The target is a bacterial ADP-ribosylation/crystallin J1 protein.

Target sequence: METTRLYRPVGLKEMELIAETGYTEFPPRLDWQPIFYPVTNQQYAEQIAFEWNTVDEFSGFIGIVTAFEVKTAFLEKYEVQNVGDKSHNELWVPSEDLMEFNSNIYNGIELVNVFFTARSFISSNVELKHKLDSFRK

Starting minibinder sequence: RRYLELFGYYPSQSEIFRDILTRLELIRKREPGASVEELAELAAAQVARYAEIFAEVARVALRKVDDPELRRYLERFLEVLERR

Every structure and outcome here is a computed prediction, untested by experiment.

Is the binder with Y10P, Q13Y and R18Q predicted to be better, worse or tied against the template, the best design so far? Far worse. In helix 1, Y13 adds packing against target F58, which loop residue P10 still touches. Q18, however, trades arginine's salt bridge with target E90 for a hydrogen bond and no longer donates one to the backbone of target Y37. That weakened anchor may contribute, though the trial cannot separate the replacements.

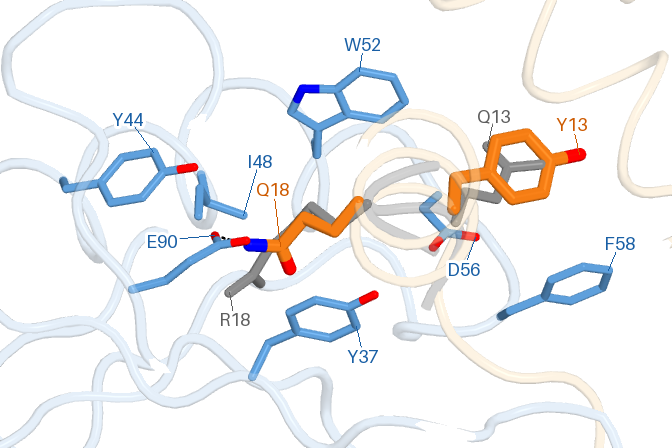
R18Q and Q13Y near target Y37, W52, F58 and E90, with old side chains gray, new ones orange and target residues blue. Only one of the repeated predictions is pictured each time, with dashes for its possible hydrogen bonds; the description keeps to bonds found in a majority of the models.

Does the model have the binder binding better with Y10V and Q13L? No, worse. V10 still meets target F58, and L13 adds that ring to its contacts with target W52 and D56. Elsewhere, binder D19 leaves target P34, and binder K64 loses its hydrogen bond to the backbone of target E51. Valine may be a poor substitute for tyrosine's broad face.

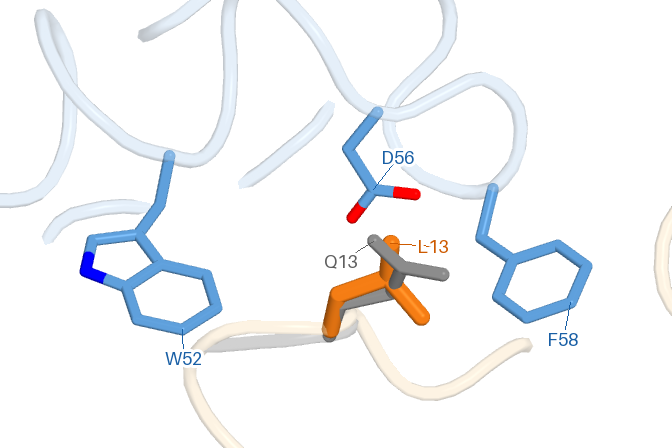
Q13L beside target W52, D56 and F58.

Are Q13N, L26F and A61G expected to increase affinity? No; a large decrease is expected. N13 keeps glutamine's contacts, F26 adds target I35 to its packing on target W92, and position 61 only grazes target W52 either way. These contacts explain little, though glycine could destabilize helix 3.

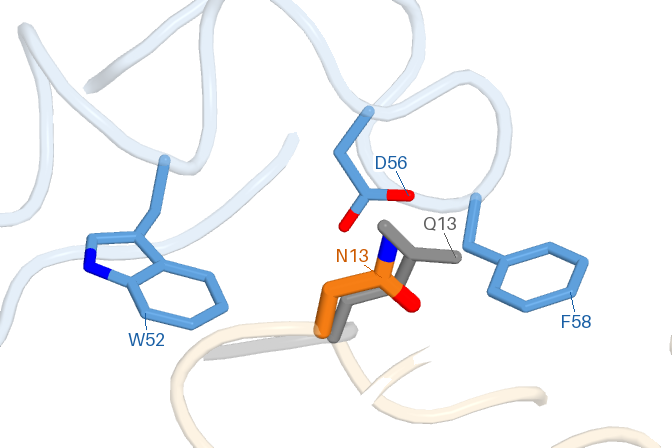
Q13N beside target W52, D56 and F58.

Hypothetically, would Y9D, Y10N and T22I make binding worse or better? Far worse, by prediction, with no reliable placement of the binder. In the template, Y9 lies against target E14 and L17, Y10 against target F58, and T22 hydrogen-bonds to target Y37. The replacements remove both rings and threonine's hydroxyl, and aspartate could be repelled by E14.

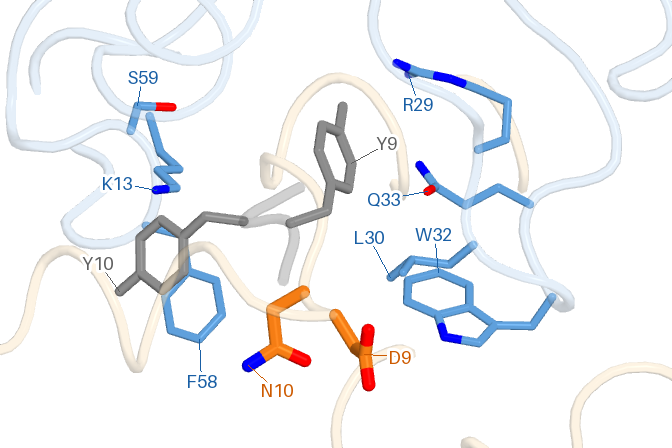
Y9D and Y10N overlaid on the earlier design's pose, near target K13, L30, W32 and F58.

Do Y9L, E15D and Y50V reduce predicted binding? No, they increase it, and this variant becomes the template. In the loops, L9 keeps its packing on target L17 and V50 on target W32, while the tyrosines' hydrogen bonds to target E14 and D31 disappear, so those bonds seem dispensable. The shorter D15 retains salt bridges with target R8 and R29, and nearby binder D19 gains a hydrogen bond and packing with target Y37. No single replacement can take the credit.

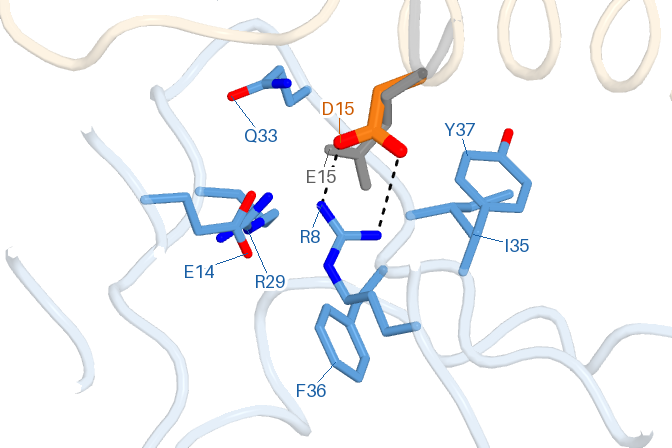
E15D among target R8, E14, R29 and Y37.

Is modelled binding worse or better with Y10H, F54E and A61E? Far worse, and the binder finds no convincing pose. Y10 had covered target F58, while F54 and A61 of helix 3 faced target W32 and, distantly, W52. Charged glutamates probably suit these aromatic surroundings poorly.

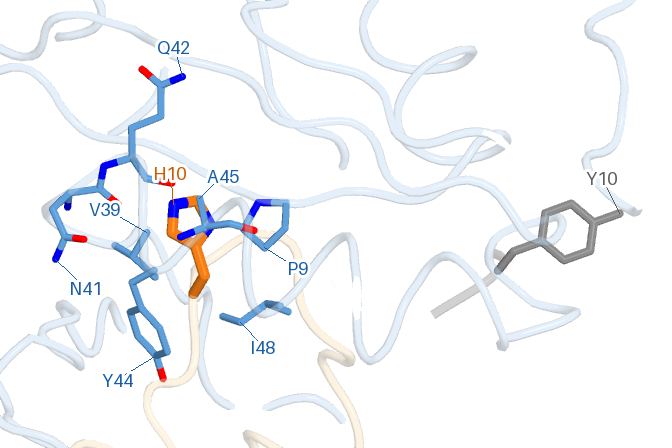
Y10H overlaid on the earlier design's pose, with target P9, V39, Y44 and I48.

Would the F7Y, Q13D and F17W variant be rated better, worse or tied? Worse. Y7 still rests on target L30 and W17 on target W52, so the larger side chains find no new partners. D13 keeps its backbone hydrogen bond to target D56 but brings a negative charge close to that aspartate, a plausible cost.

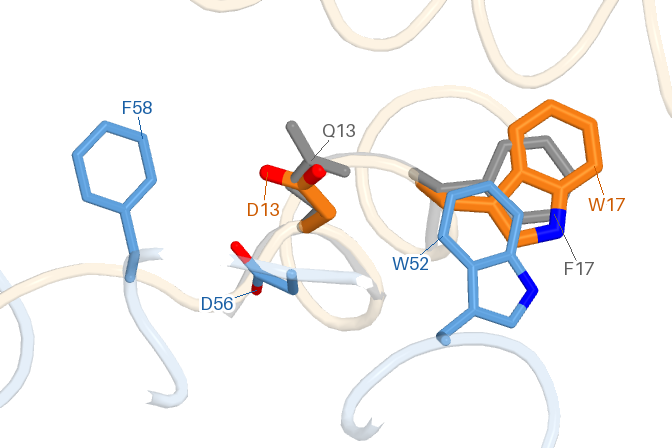
Q13D and F17W beside target W52, D56 and F58.

Is the binder predicted to bind better with Q13R, R18A and F54I? No, worse. R13 gains a salt bridge with target D56 and packing on target F58, and I54 stays against target W32. A18 cannot reach target E90 or offer a side-chain hydrogen bond to the backbone of target Y37. These losses may outweigh the new charge pair.

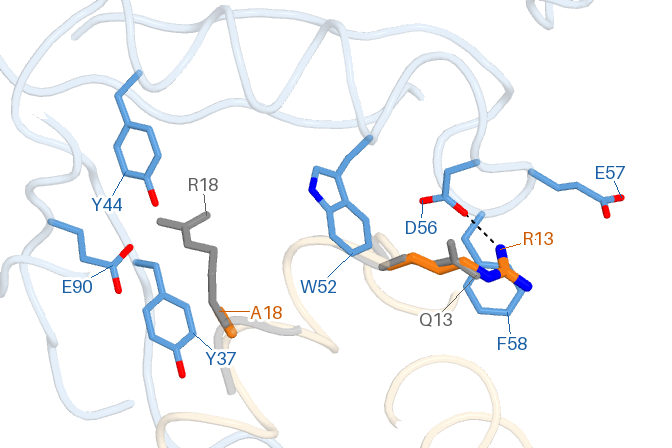
Q13R and R18A near target Y37, D56, F58 and E90.

Should F7S, L26S and V57K be expected to raise affinity? No; a steep fall is expected, and the binder's position becomes uncertain. F7 had packed on target L30 and L26 on target W92, and serine offers little nonpolar surface to either. V57 only brushed target W52, so a lysine there might instead disturb the binder's own packing.

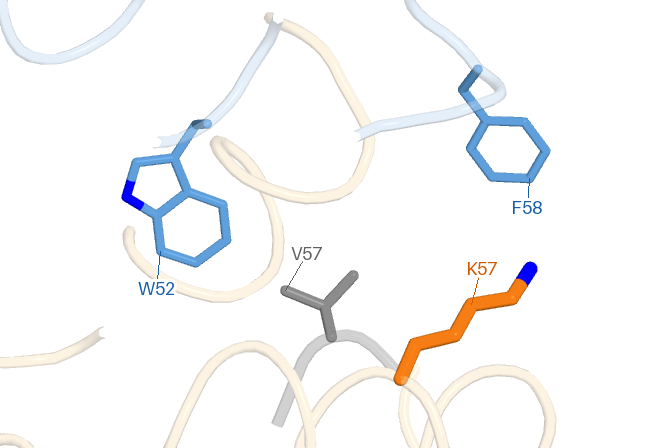
V57K overlaid on the earlier design's pose, near target W52 and F58.

In principle, would L9F and A61V make binding worse or better? Neither; the prediction is about level, and the template stays. F9 spreads beyond target L17 to E14, P27, R29 and L30, and V61 reaches target W52. Meanwhile binder S14 comes off W52, and binder K64 loses its bond to the backbone of target E51. A wider footprint need not score better.

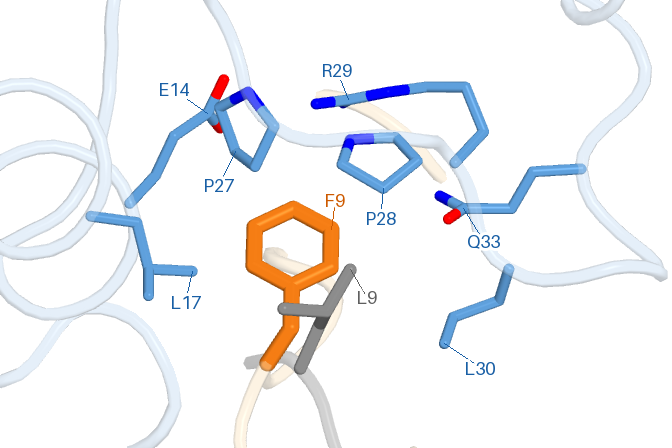
L9F among target E14, L17, P27, R29 and L30.

Do D15L, F17A and R18Q reduce computed binding? Yes, greatly, leaving no dependable pose. Together they remove the charge that paired with target R8 and R29, the ring that lay on target W52, and the charge that paired with target E90. Helix 1 probably cannot spare all of these at once.

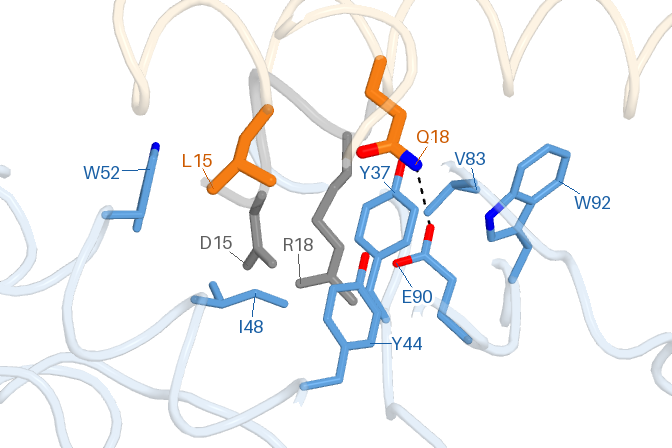
R18Q and D15L with target Y37, W52, E90 and W92.

Is predicted binding worse or better with Y3I, I16L and V50A? Worse. Position 3 has no lasting contact before or after, L16 adds target Q33 to its packing on target W32, and A50 still touches W32. The contacts give no clear cause, although the altered shapes may fit that tryptophan less snugly.

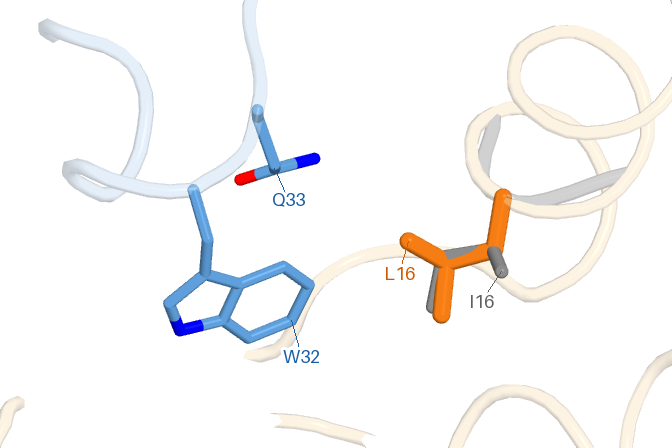
I16L beside target W32 and Q33.

Does the S14R and F17V variant come out better, worse or tied in the model? Roughly tied, so neither replacement is kept. R14 adds a salt bridge with target E90, a hydrogen bond to target Y44 and packing on target I48, while V17 still meets target W52. The gains may be offset as binder Q13 leaves W52 and binder D15 loses target R29.

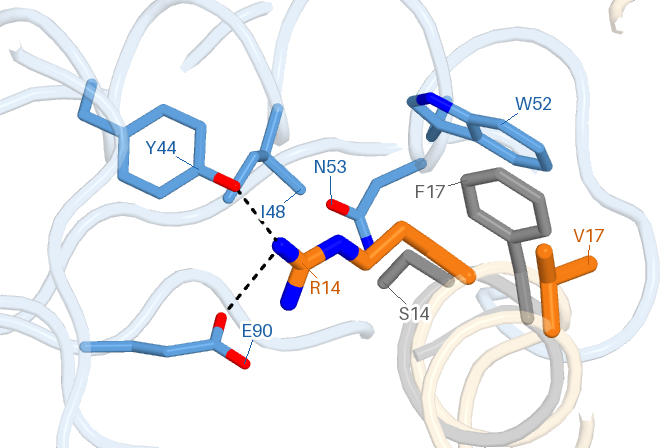
S14R and F17V near target Y44, I48, W52 and E90.

Does the model favor binding with R18I, L26I and R49Q? No, it is far worse. I18 packs on target Y37 and I48 but gives up the hydrogen bonds to Y37 and the salt bridge with target E90. In the loop, Q49 loses arginine's pairing with target D31, while I26 stays on target W92. Nonpolar packing seems a poor exchange for those polar links.

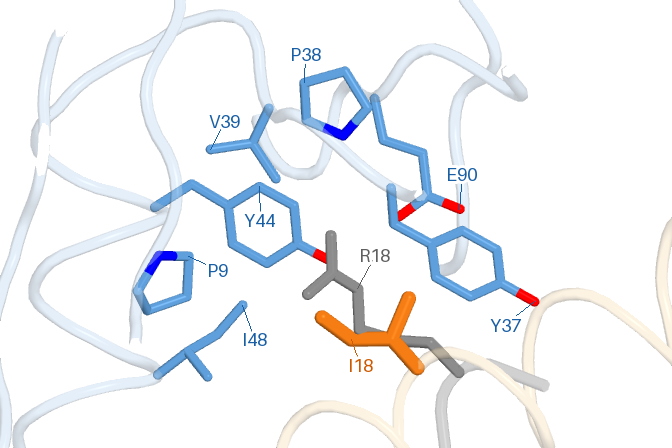
R18I among target Y37, Y44, I48 and E90.

Is an increase in affinity expected from E5N and L21R? Yes, and both join the template. Neither position had a stable contact before. Now N5, in the opening loop, rests on target L30 as binder F7 leaves it, and R21, in helix 1, packs on target V83 and forms a salt bridge with target E90. Reaching this acidic residue while keeping binder R18 plausibly helps, although binder D15 loses target R29 and N5 may share the credit.

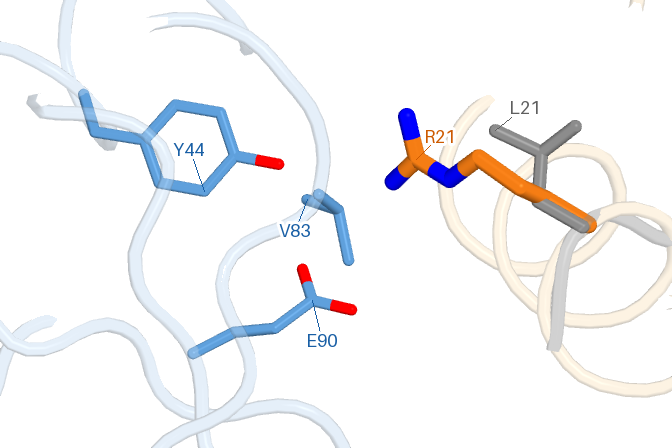
L21R beside target Y44, V83 and E90.

Would Y3K, P11E and T22L, hypothetically, make binding worse or better? Far worse, the model predicts. K3 finds no regular partner. E11 gains a salt bridge with target R29 but abandons proline's packing on target L30 and W32. L22 widens its packing to target I35 and Y37 but cannot keep threonine's hydrogen bond to Y37. Each new contact thus displaces one that may matter more.

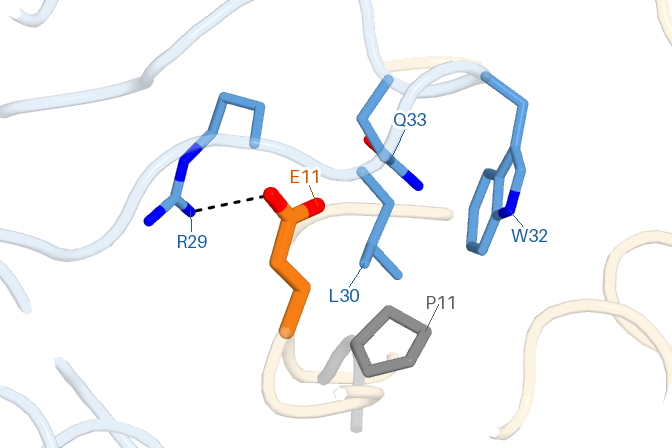
P11E among target R29, L30, W32 and Q33.

Do R1Y, D15S and L26V reduce the expected binding? Yes, sharply. Y1 picks up target F58, but S15 loses the salt bridge with target R8, and V26 scarcely reaches target W92. Both side chains appear too short for their partners, and serine also lacks the complementary charge.

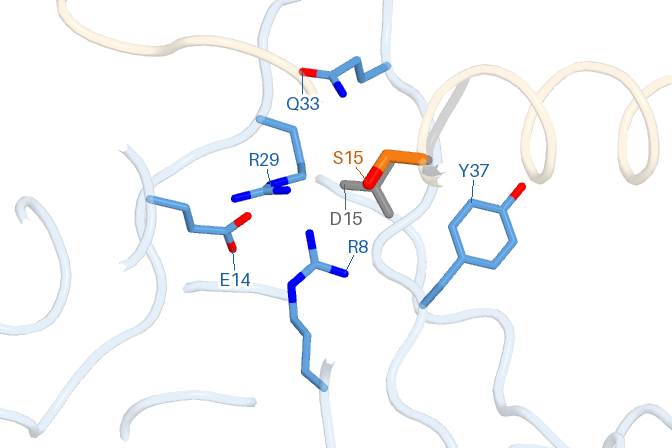
D15S near target R8, E14, R29 and Y37.

Is computed binding worse or better with L4M, Q13Y and E25A? Better, and all three are carried forward. Y13 adds target F58 while retaining target W52 and D56, A25 stays on target W92, and M4 makes no persistent contact. Binder N5 also gains a hydrogen bond to the backbone of target P28, and binder L9 reaches target P27 and R29. Q13Y fared badly alongside Y10P and R18Q, which suggests that its companions were responsible there, though its own contribution is never isolated.

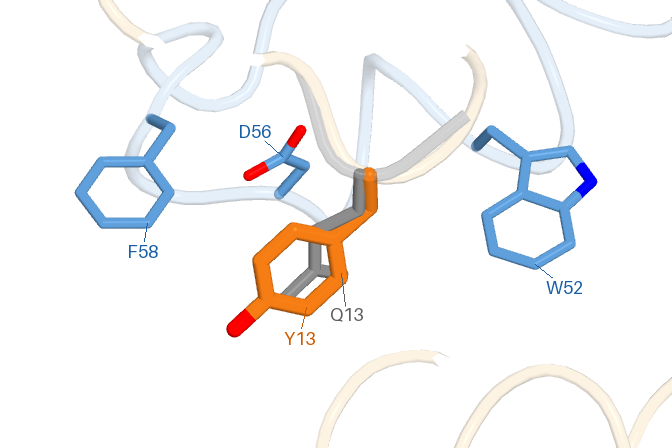
Q13Y beside target W52, D56 and F58.

This last template is the best design overall, predicted to be far better than the start and to have a confidently modelled interface. It carries L4M, E5N, Y9L, Q13Y, E15D, L21R, E25A and Y50V.

Final sequence: RRYMNLFGLYPSYSDIFRDIRTRLALIRKREPGASVEELAELAAAQVARVAEIFAEVARVALRKVDDPELRRYLERFLEVLERR

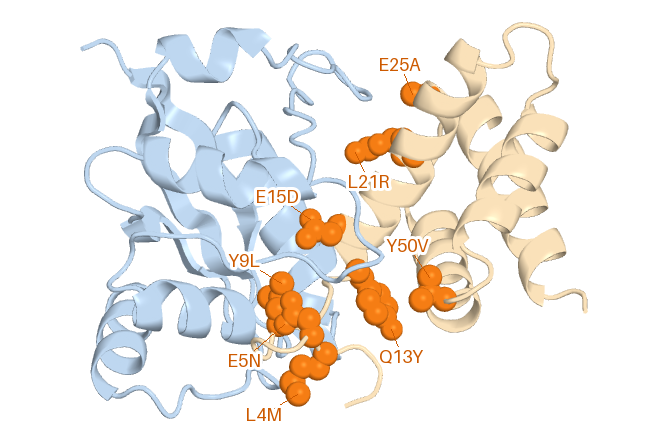
The whole final complex, with the target pale blue, the binder pale orange and side chains that differ from the start as orange spheres.

For this target, the predictions favor a binder whose helix 1 combines charge pairing with aromatic packing. Since replacements always came in groups, each preference is an inference. Arginines at binder positions 18 and 21 suit target E90, with R18 also bonding to the backbone of target Y37. An acid at 15, aspartate in the best design, suits target R8, threonine at 22 supplies a hydroxyl for Y37, and leucine at 26 fits target W92. Tyrosine at 13 spans target W52 and F58, with a nonpolar residue at 17 also covering W52.

Around that helix, the models favor leucine or phenylalanine at binder position 9 for target L17, tyrosine at 10 for target F58, and proline at 11 for target L30 and W32. Binder I16, V50 and F54 give W32 further nonpolar cover, and binder R49 pairs with target D31.

The predictions argue against replacing binder Y10, R18, T22 or L26, since every variant that did so fared worse. They also discourage removing the charge at 15, placing an acid beside target D56, and putting charged or small polar side chains where nonpolar ones cover the target's tryptophans.